Client: The target is an Hpt domain-containing protein from Acidobacteriota: MGTPQQAMAEALDRLWKQHHPQIVERVSQIESATRALQANELSKDQQGQANAAAHKLAGVLGTFGLTKGTVLAREAELLYAGDAEPDPGSVPRLHEIASELKVLVSSRK

The starting binder is a nanobody, numbered sequentially rather than by an antibody scheme: DVQLQESGGGLVQAGGSLRLSCAASGSISDFLAVGWWRQAPGKEREFVARIVNNRYIQLADSVKGRFTISIDSAENTLALQMNRLKPEDTAVYYCFAMDERQYWGQGTQVTVSS

Here is the predicted structure of the unmutated complex.
Amino acid sequence: MGTPQQAMAEALDRLWKQHHPQIVERVSQIESATRALQANELSKDQQGQANAAAHKLAGVLGTFGLTKGTVLAREAELLYAGDAEPDPGSVPRLHEIASELKVLVSSRK
Amino acid sequence: DVQLQESGGGLVQAGGSLRLSCAASGSISDFLAVGWWRQAPGKEREFVARIVNNRYIQLADSVKGRFTISIDSAENTLALQMNRLKPEDTAVYYCFAMDERQYWGQGTQVTVSS
Repeated sequence: MGTPQQAMAEALDRLWKQHHPQIVERVSQIESATRALQANELSKDQQGQANAAAHKLAGVLGTFGLTKGTVLAREAELLYAGDAEPDPGSVPRLHEIASELKVLVSSRK
Repeated sequence: DVQLQESGGGLVQAGGSLRLSCAASGSISDFLAVGWWRQAPGKEREFVARIVNNRYIQLADSVKGRFTISIDSAENTLALQMNRLKPEDTAVYYCFAMDERQYWGQGTQVTVSS
């Protein structure tokens, strides 16, 4: 077999491929909520779904050592937190977050 | 590790003002978020105000128009200006900071008498 480091890397790659569709879906939920916010059509339910998606995304990206992605997801989680109404002024930043997350997620083979 | 220390709490009459400060051992501008939470007796800790990414200010509905949150970069402190205080603002106020981890101060008591 390979070294312990190679075995760990292969195990993480298998987990990544297993979780990848959910990770993409969570980025998509943040993106969709941001489009709704831009259109002044974001419901409380969709805000909560985006918040939860961002929360779970931060956790899973942290598991895979994608620290920049974790920070971006946590920022989105805070911007969609249900304890405050989302500020439409944050729309450009939220689009940037979603775009960078897409790049990070697709770049990790 | 990050340490947070609140100051400025005390007793004030309804309608009065207080200014809370939070000193941090690290640079406040390096955190993803900094803010204030409060806990009244017998209640869960609740959100008051936060600054995300040094730019996006969020306030709880119950304090909008009365509380202002700010960072003093020169003194490396987080401030909460509390105006038109009400008895329901009585609580222990906690400074909060977040990067990859969450950090909490020990709290400062604010008591608003009728």

Where does it sit?

Consultant: The structures and binding outcomes here all come from computation; none has been measured. The site is largely helical, taking in target Val71, Arg74, Glu75, Leu78, Leu79, Ser90 and Arg93, with Asp83 and Ala84 in a loop. Binder Leu32 in CDR1, Val52 and Tyr56 in CDR2, and Met98 in CDR3 pack against the helices. Binder Arg50 forms a salt bridge with target Asp83, and binder Asn53 hydrogen-bonds to target Glu75. Each round is compared with the incumbent, the best design so far.

Client: How does mutating binder Tyr56 to Met affect binding?

Consultant: Predicted binding suffers badly. The tyrosine lies against target Leu79, Ser90 and Arg93, whereas the methionine variant has no reliable pose. A flexible chain may be a poor substitute for a flat ring.

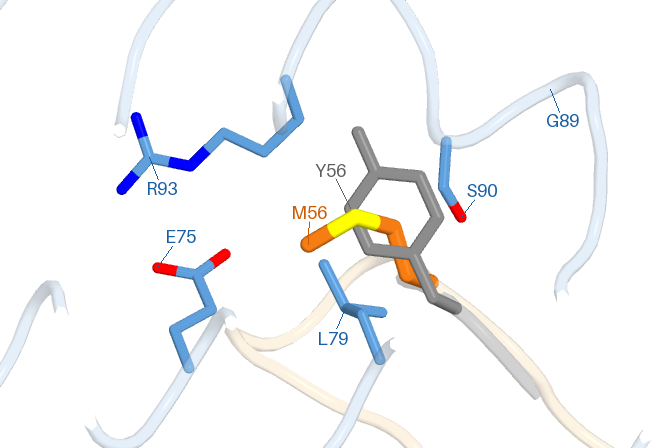
Tyr56 to Met near target Leu79, Ser90 and Arg93, with the old side chain gray, the new one orange and target residues blue. The close-ups each come from a single predicted structure, whose polar contacts are dashed; the text goes by what most predictions agree on, which may be fewer bonds.

Client: True or false: Tyr56 to Gly would boost affinity.

Consultant: False; predicted affinity goes down. Glycine has no side chain to replace the ring's packing. Like charges also draw close, binder Arg55 to target Arg93 and binder Asp61 to target Glu85, which may add repulsion.

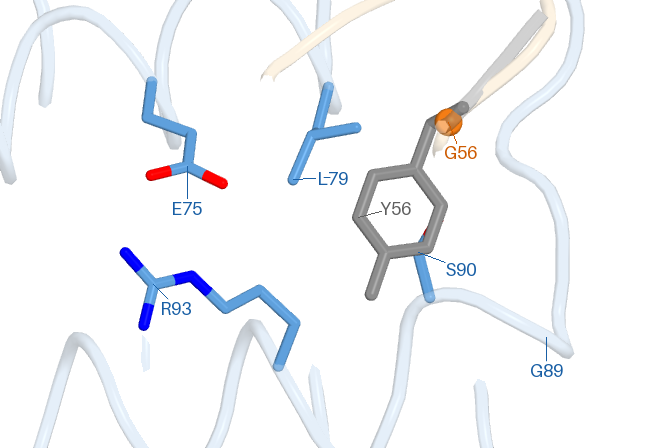
Tyr56 to Gly near target Leu79, Ser90 and Arg93.

Client: Does Tyr56 to Leu outperform the incumbent?

Consultant: No, it is predicted to underperform by a wide margin. The tyrosine's contacts give way to an uncertain pose, suggesting that hydrophobicity alone is insufficient here.

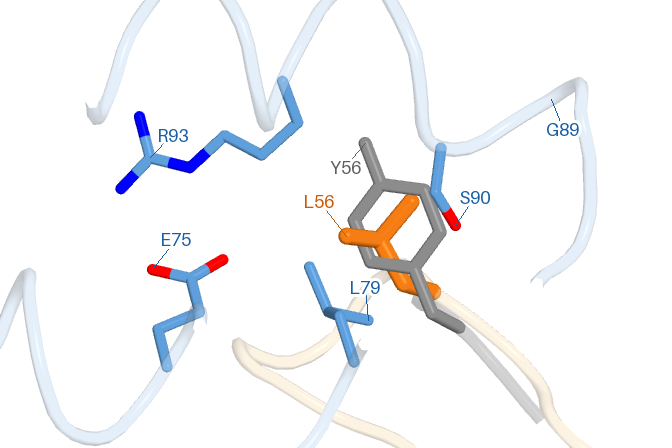
Tyr56 to Leu near target Leu79, Ser90 and Arg93.

Client: Which way does affinity move with Leu32 to Val plus Arg101 to Ile, in CDR3?

Consultant: Downward, in the prediction. Leucine packs against target Arg74, Glu75 and Leu78; the shorter valine trades Leu78 for Val71. Position 101 makes no lasting contact either way, while binder Glu100 gains target Thr67 and Thr70. Losing Leu78 may matter, but the mutations are not separated here.

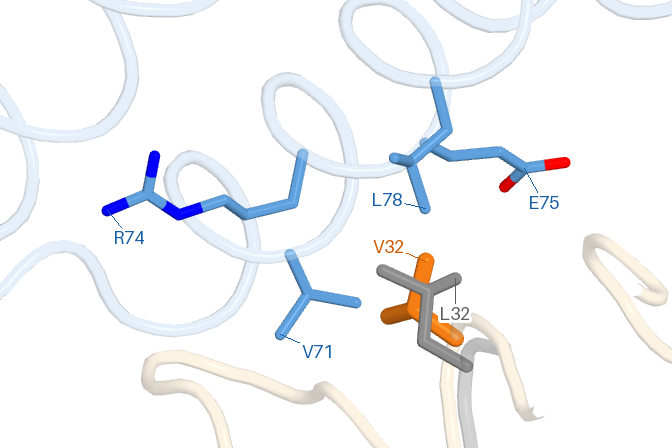
Leu32 to Val near target Val71, Arg74, Glu75 and Leu78.

Client: What is the effect of Leu32 to Lys with Val52 to Trp?

Consultant: Computed binding suffers severely, and no dependable pose emerges. Both original residues pack on target Leu78, and Val52 also meets Leu79. Either a new charge or a bulky ring could disrupt that hydrophobic patch.

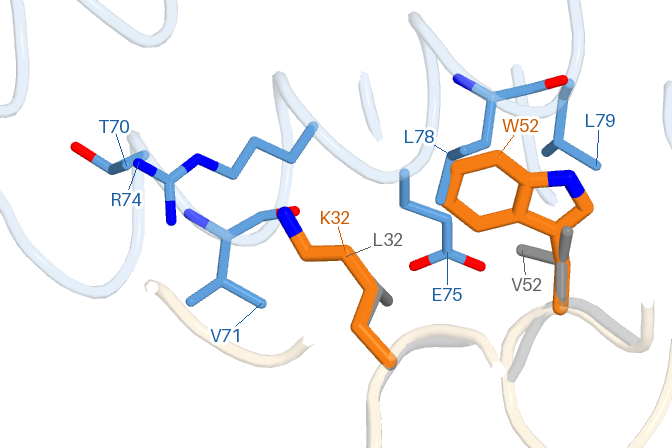
Leu32 to Lys and Val52 to Trp, overlaid on the earlier pose, near target Arg74, Glu75, Leu78 and Leu79.

Client: True or false: Leu32 to Tyr would raise affinity.

Consultant: False; predicted affinity falls sharply, and the binder cannot be placed with confidence. The space leucine fills beside target Arg74, Glu75 and Leu78 may be too tight for a ring.

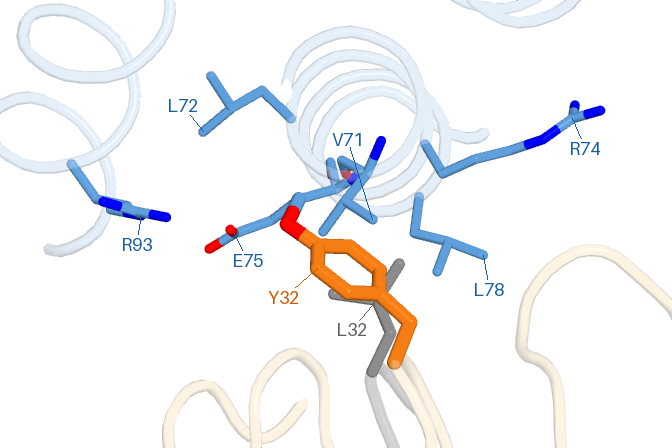
Leu32 to Tyr near target Arg74, Glu75 and Leu78.

Client: Does Leu59 to Phe, in CDR2, beat the incumbent?

Consultant: Yes, it is predicted to bind better and becomes the incumbent. Leucine only grazes target Ala84, and phenylalanine grazes Asp83 and Ala84. Such faint contacts do not explain the gain.

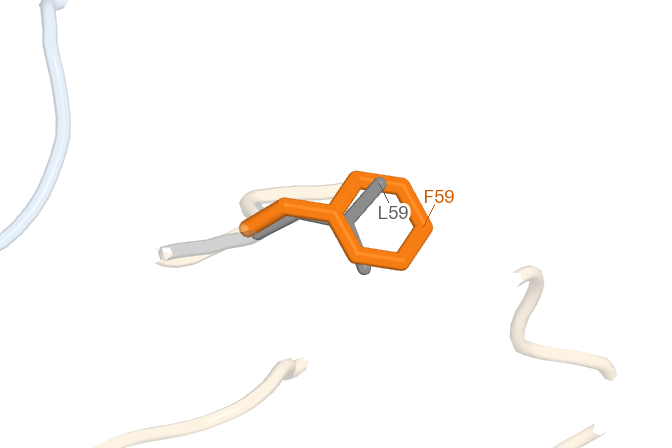
Leu59 to Phe, with no target residue close enough to be drawn.

Client: In which direction does Met98 to Gln shift affinity?

Consultant: Upward, by prediction, so Gln98 joins Phe59. Methionine packs on target Leu78 in the incumbent; glutamine just brushes Arg74 and Leu78, while binder Ala33 now packs on Leu78. Perhaps the polar side chain lets CDR1 settle closer.

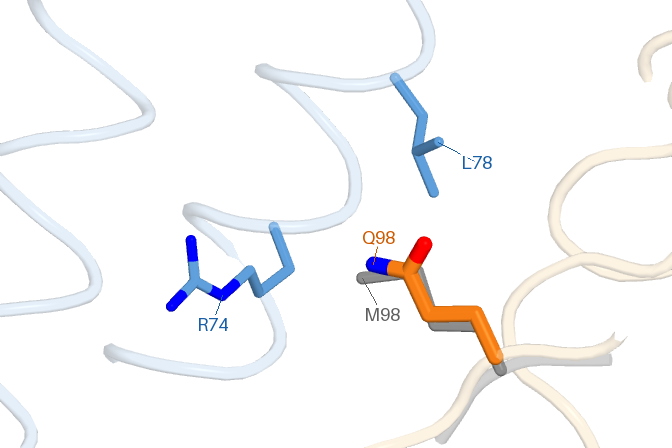
Met98 to Gln near target Arg74 and Leu78.

Client: How would you characterise Tyr56 to Arg with Glu100 to Arg, in CDR3?

Consultant: Very unfavourable for predicted binding, with no trustworthy pose. The pair removes the tyrosine's packing and Glu100's light touch on target Thr70 and Val71. Positive charge near target Arg93 could hurt, but neither mutation can be singled out.

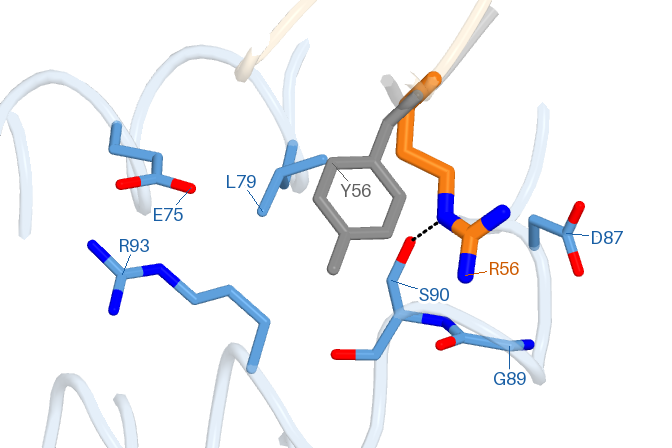
Tyr56 to Arg near target Leu79, Asp87, Ser90 and Arg93.

Client: True or false: Val52 to Ala would strengthen binding.

Consultant: False; predicted affinity drops steeply and the pose becomes uncertain. Valine packs on both target Leu78 and Leu79, so removing two methyl groups probably leaves a hydrophobic gap.

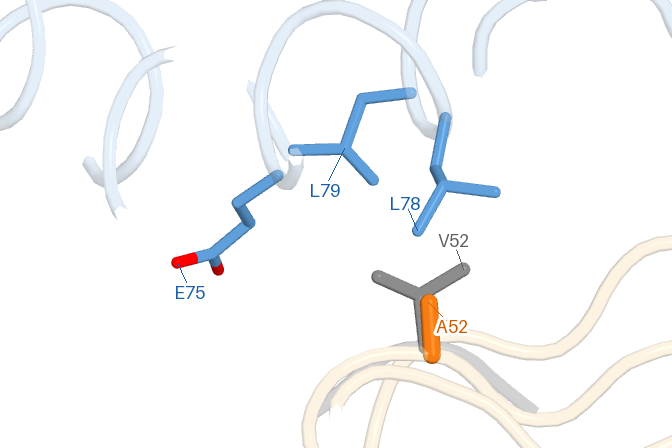
Val52 to Ala, overlaid on the earlier pose, near target Glu75, Leu78 and Leu79.

Client: Is it correct that Leu32 to Ile outperforms the incumbent?

Consultant: Incorrect; it is predicted to underperform. Isoleucine keeps target Arg74, Glu75 and Leu78 and adds Val71. However, binder Arg50 stops packing on Leu78, and binder Gln58 loses its hydrogen bond to that residue's backbone. Branching nearer the main chain may nudge the binder out of position.

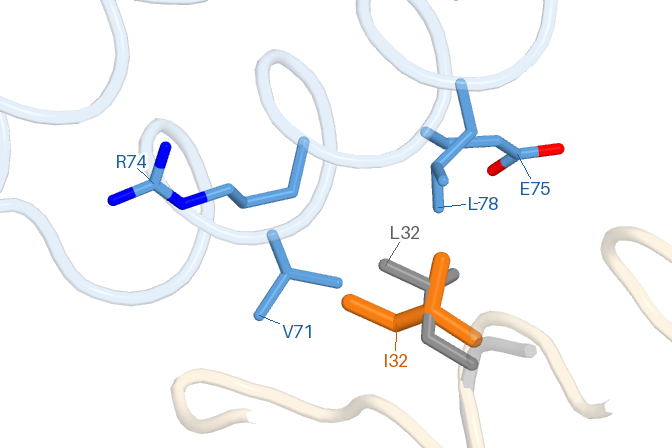
Leu32 to Ile near target Val71, Arg74, Glu75 and Leu78.

Client: Which way does Tyr56 to Trp move affinity?

Consultant: Far downward, by prediction. Tryptophan keeps target Leu79 and Ser90 and gains Gly89, but loses Arg93. An aromatic ring alone seems insufficient; tyrosine's shape or hydroxyl may matter.

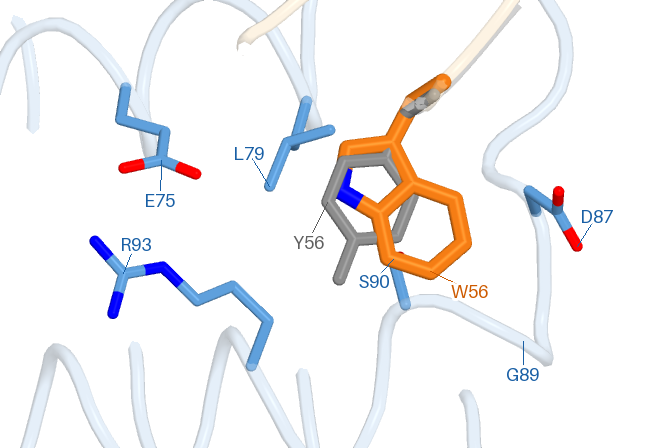
Tyr56 to Trp near target Leu79, Gly89, Ser90 and Arg93.

Client: What is the effect of Gln58 to Met, in CDR2, with Glu100 to Leu?

Consultant: Predicted binding improves, and both enter the incumbent. Position 58 gives up its hydrogen bond to the backbone of target Leu78, keeps Ala84 and adds Leu79. Leu100 packs on target Val71, which glutamate only skimmed. Binder Tyr56 gains target Gly89, while binder Arg50 stops packing on Leu78. Better hydrophobic matching plausibly helps, though each mutation's share is unknown.

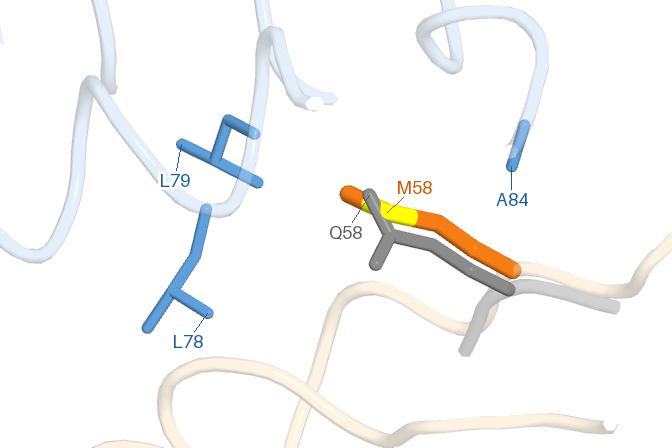
Gln58 to Met near target Leu78, Leu79 and Ala84.

Client: True or false: Arg50 to Asn, in CDR2, would boost affinity.

Consultant: False; computed affinity goes down heavily, with no convincing pose. Short, neutral asparagine cannot reproduce the salt bridge to target Asp83, which likely anchors this side.

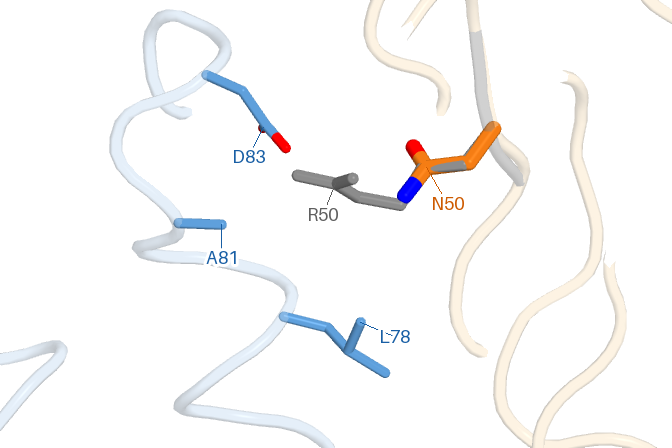
Arg50 to Asn, overlaid on the earlier pose, near target Leu78, Ala81 and Asp83.

Client: Does Leu32 to Val on its own outperform the current incumbent?

Consultant: No, it is expected to bind less well. Valine retains target Glu75 but loses Arg74 and Leu78, and a new hydrogen bond from binder Arg50 to the Leu78 backbone apparently fails to compensate. Leucine's reach seems to count.

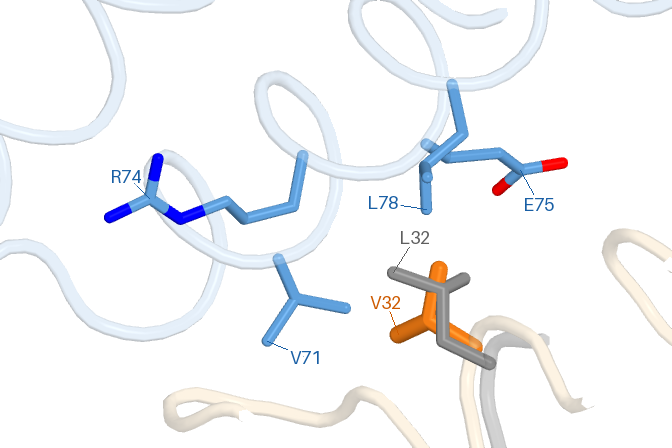
Leu32 to Val near target Val71, Arg74, Glu75 and Leu78.

Client: Where does Tyr56 to Leu send affinity in this incumbent?

Consultant: Steeply downward again, in the prediction. This time leucine holds target Leu79 and Arg93 but misses Gly89 and Ser90. Binder Val52 gains target Glu75, and binder Arg50 and Gln98 gain contacts with Leu78, yet these seemingly cannot replace the ring.

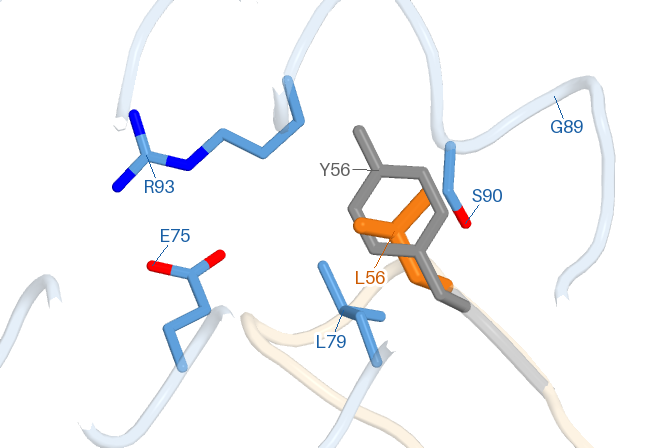
Tyr56 to Leu near target Leu79, Gly89, Ser90 and Arg93.

Client: Characterise Ala33 to Tyr, in CDR1, with Ile57 to Thr, in CDR2.

Consultant: Predicted binding suffers greatly, and the pose is unresolved. Ala33 sits against target Leu78, while Ile57 has no persistent target contact. Crowding by tyrosine is a plausible cause, but threonine could also disturb its loop.

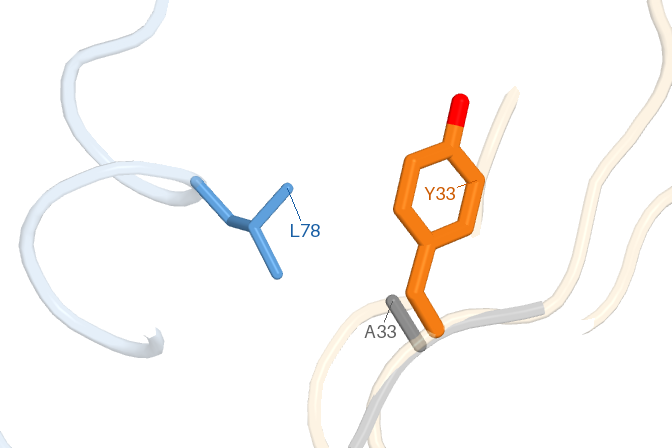
Ala33 to Tyr near target Leu78.

Client: True or false: Tyr56 to Lys would increase affinity.

Consultant: False; predicted affinity falls a long way. Lysine keeps target Leu79 and forms a salt bridge with Asp87, but loses Gly89, Ser90 and Arg93. Binder Arg50 gains a hydrogen bond to the Leu78 backbone, while binder Leu100 leaves target Val71 and binder Arg55 approaches the like-charged Arg93. The new polar contacts appear not to repay these costs.

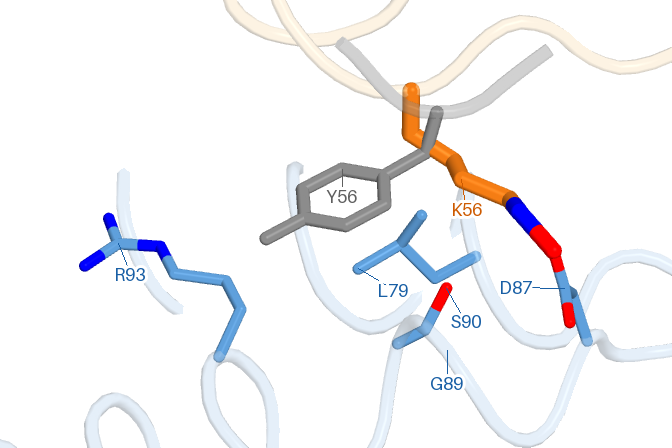
Tyr56 to Lys near target Leu79, Asp87, Gly89, Ser90 and Arg93.

Client: Which design comes out best overall?

Consultant: The one carrying Gln58 to Met, Leu59 to Phe, Met98 to Gln and Glu100 to Leu. It has a confidently modelled interface and is predicted to bind far better than the start: DVQLQESGGGLVQAGGSLRLSCAASGSISDFLAVGWWRQAPGKEREFVARIVNNRYIMFADSVKGRFTISIDSAENTLALQMNRLKPEDTAVYYCFAQDLRQYWGQGTQVTVSS

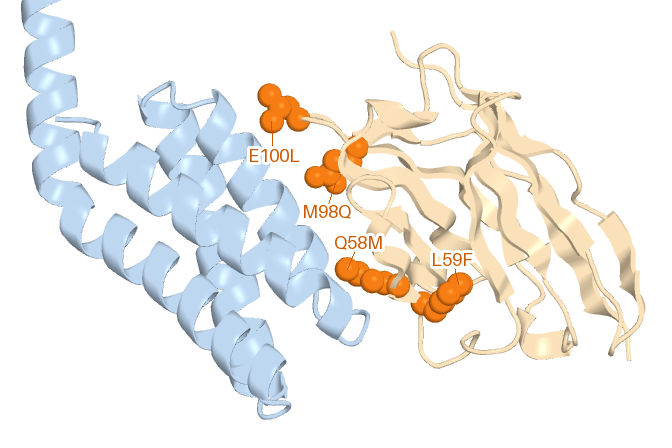
The whole final complex, with the target pale blue, the binder pale orange and side chains that differ from the start as orange spheres.

Client: What does this target want from a binder?

Consultant: The predictions favor closely fitted hydrophobic packing around target Leu78 and Leu79, flanked by polar anchors. On the binder, that means leucine at 32, valine at 52 and probably a small residue at 33. Position 56 favors tyrosine, spanning target Leu79, Gly89, Ser90 and Arg93, over every replacement tried. Binder Arg50 should keep its salt bridge to target Asp83. Binder Asn53 on target Glu75 and framework Phe47 on target Asp83 and Ala84 also contribute contacts, though neither is varied.

The predicted gains come around that core: phenylalanine at 59, glutamine at 98, and the nonpolar pair Met58 and Leu100, reaching target Leu79 and Val71 respectively. The predictions argue against shrinking, enlarging or charging the core's packing residues, and against trading their fit for an extra contact or salt bridge.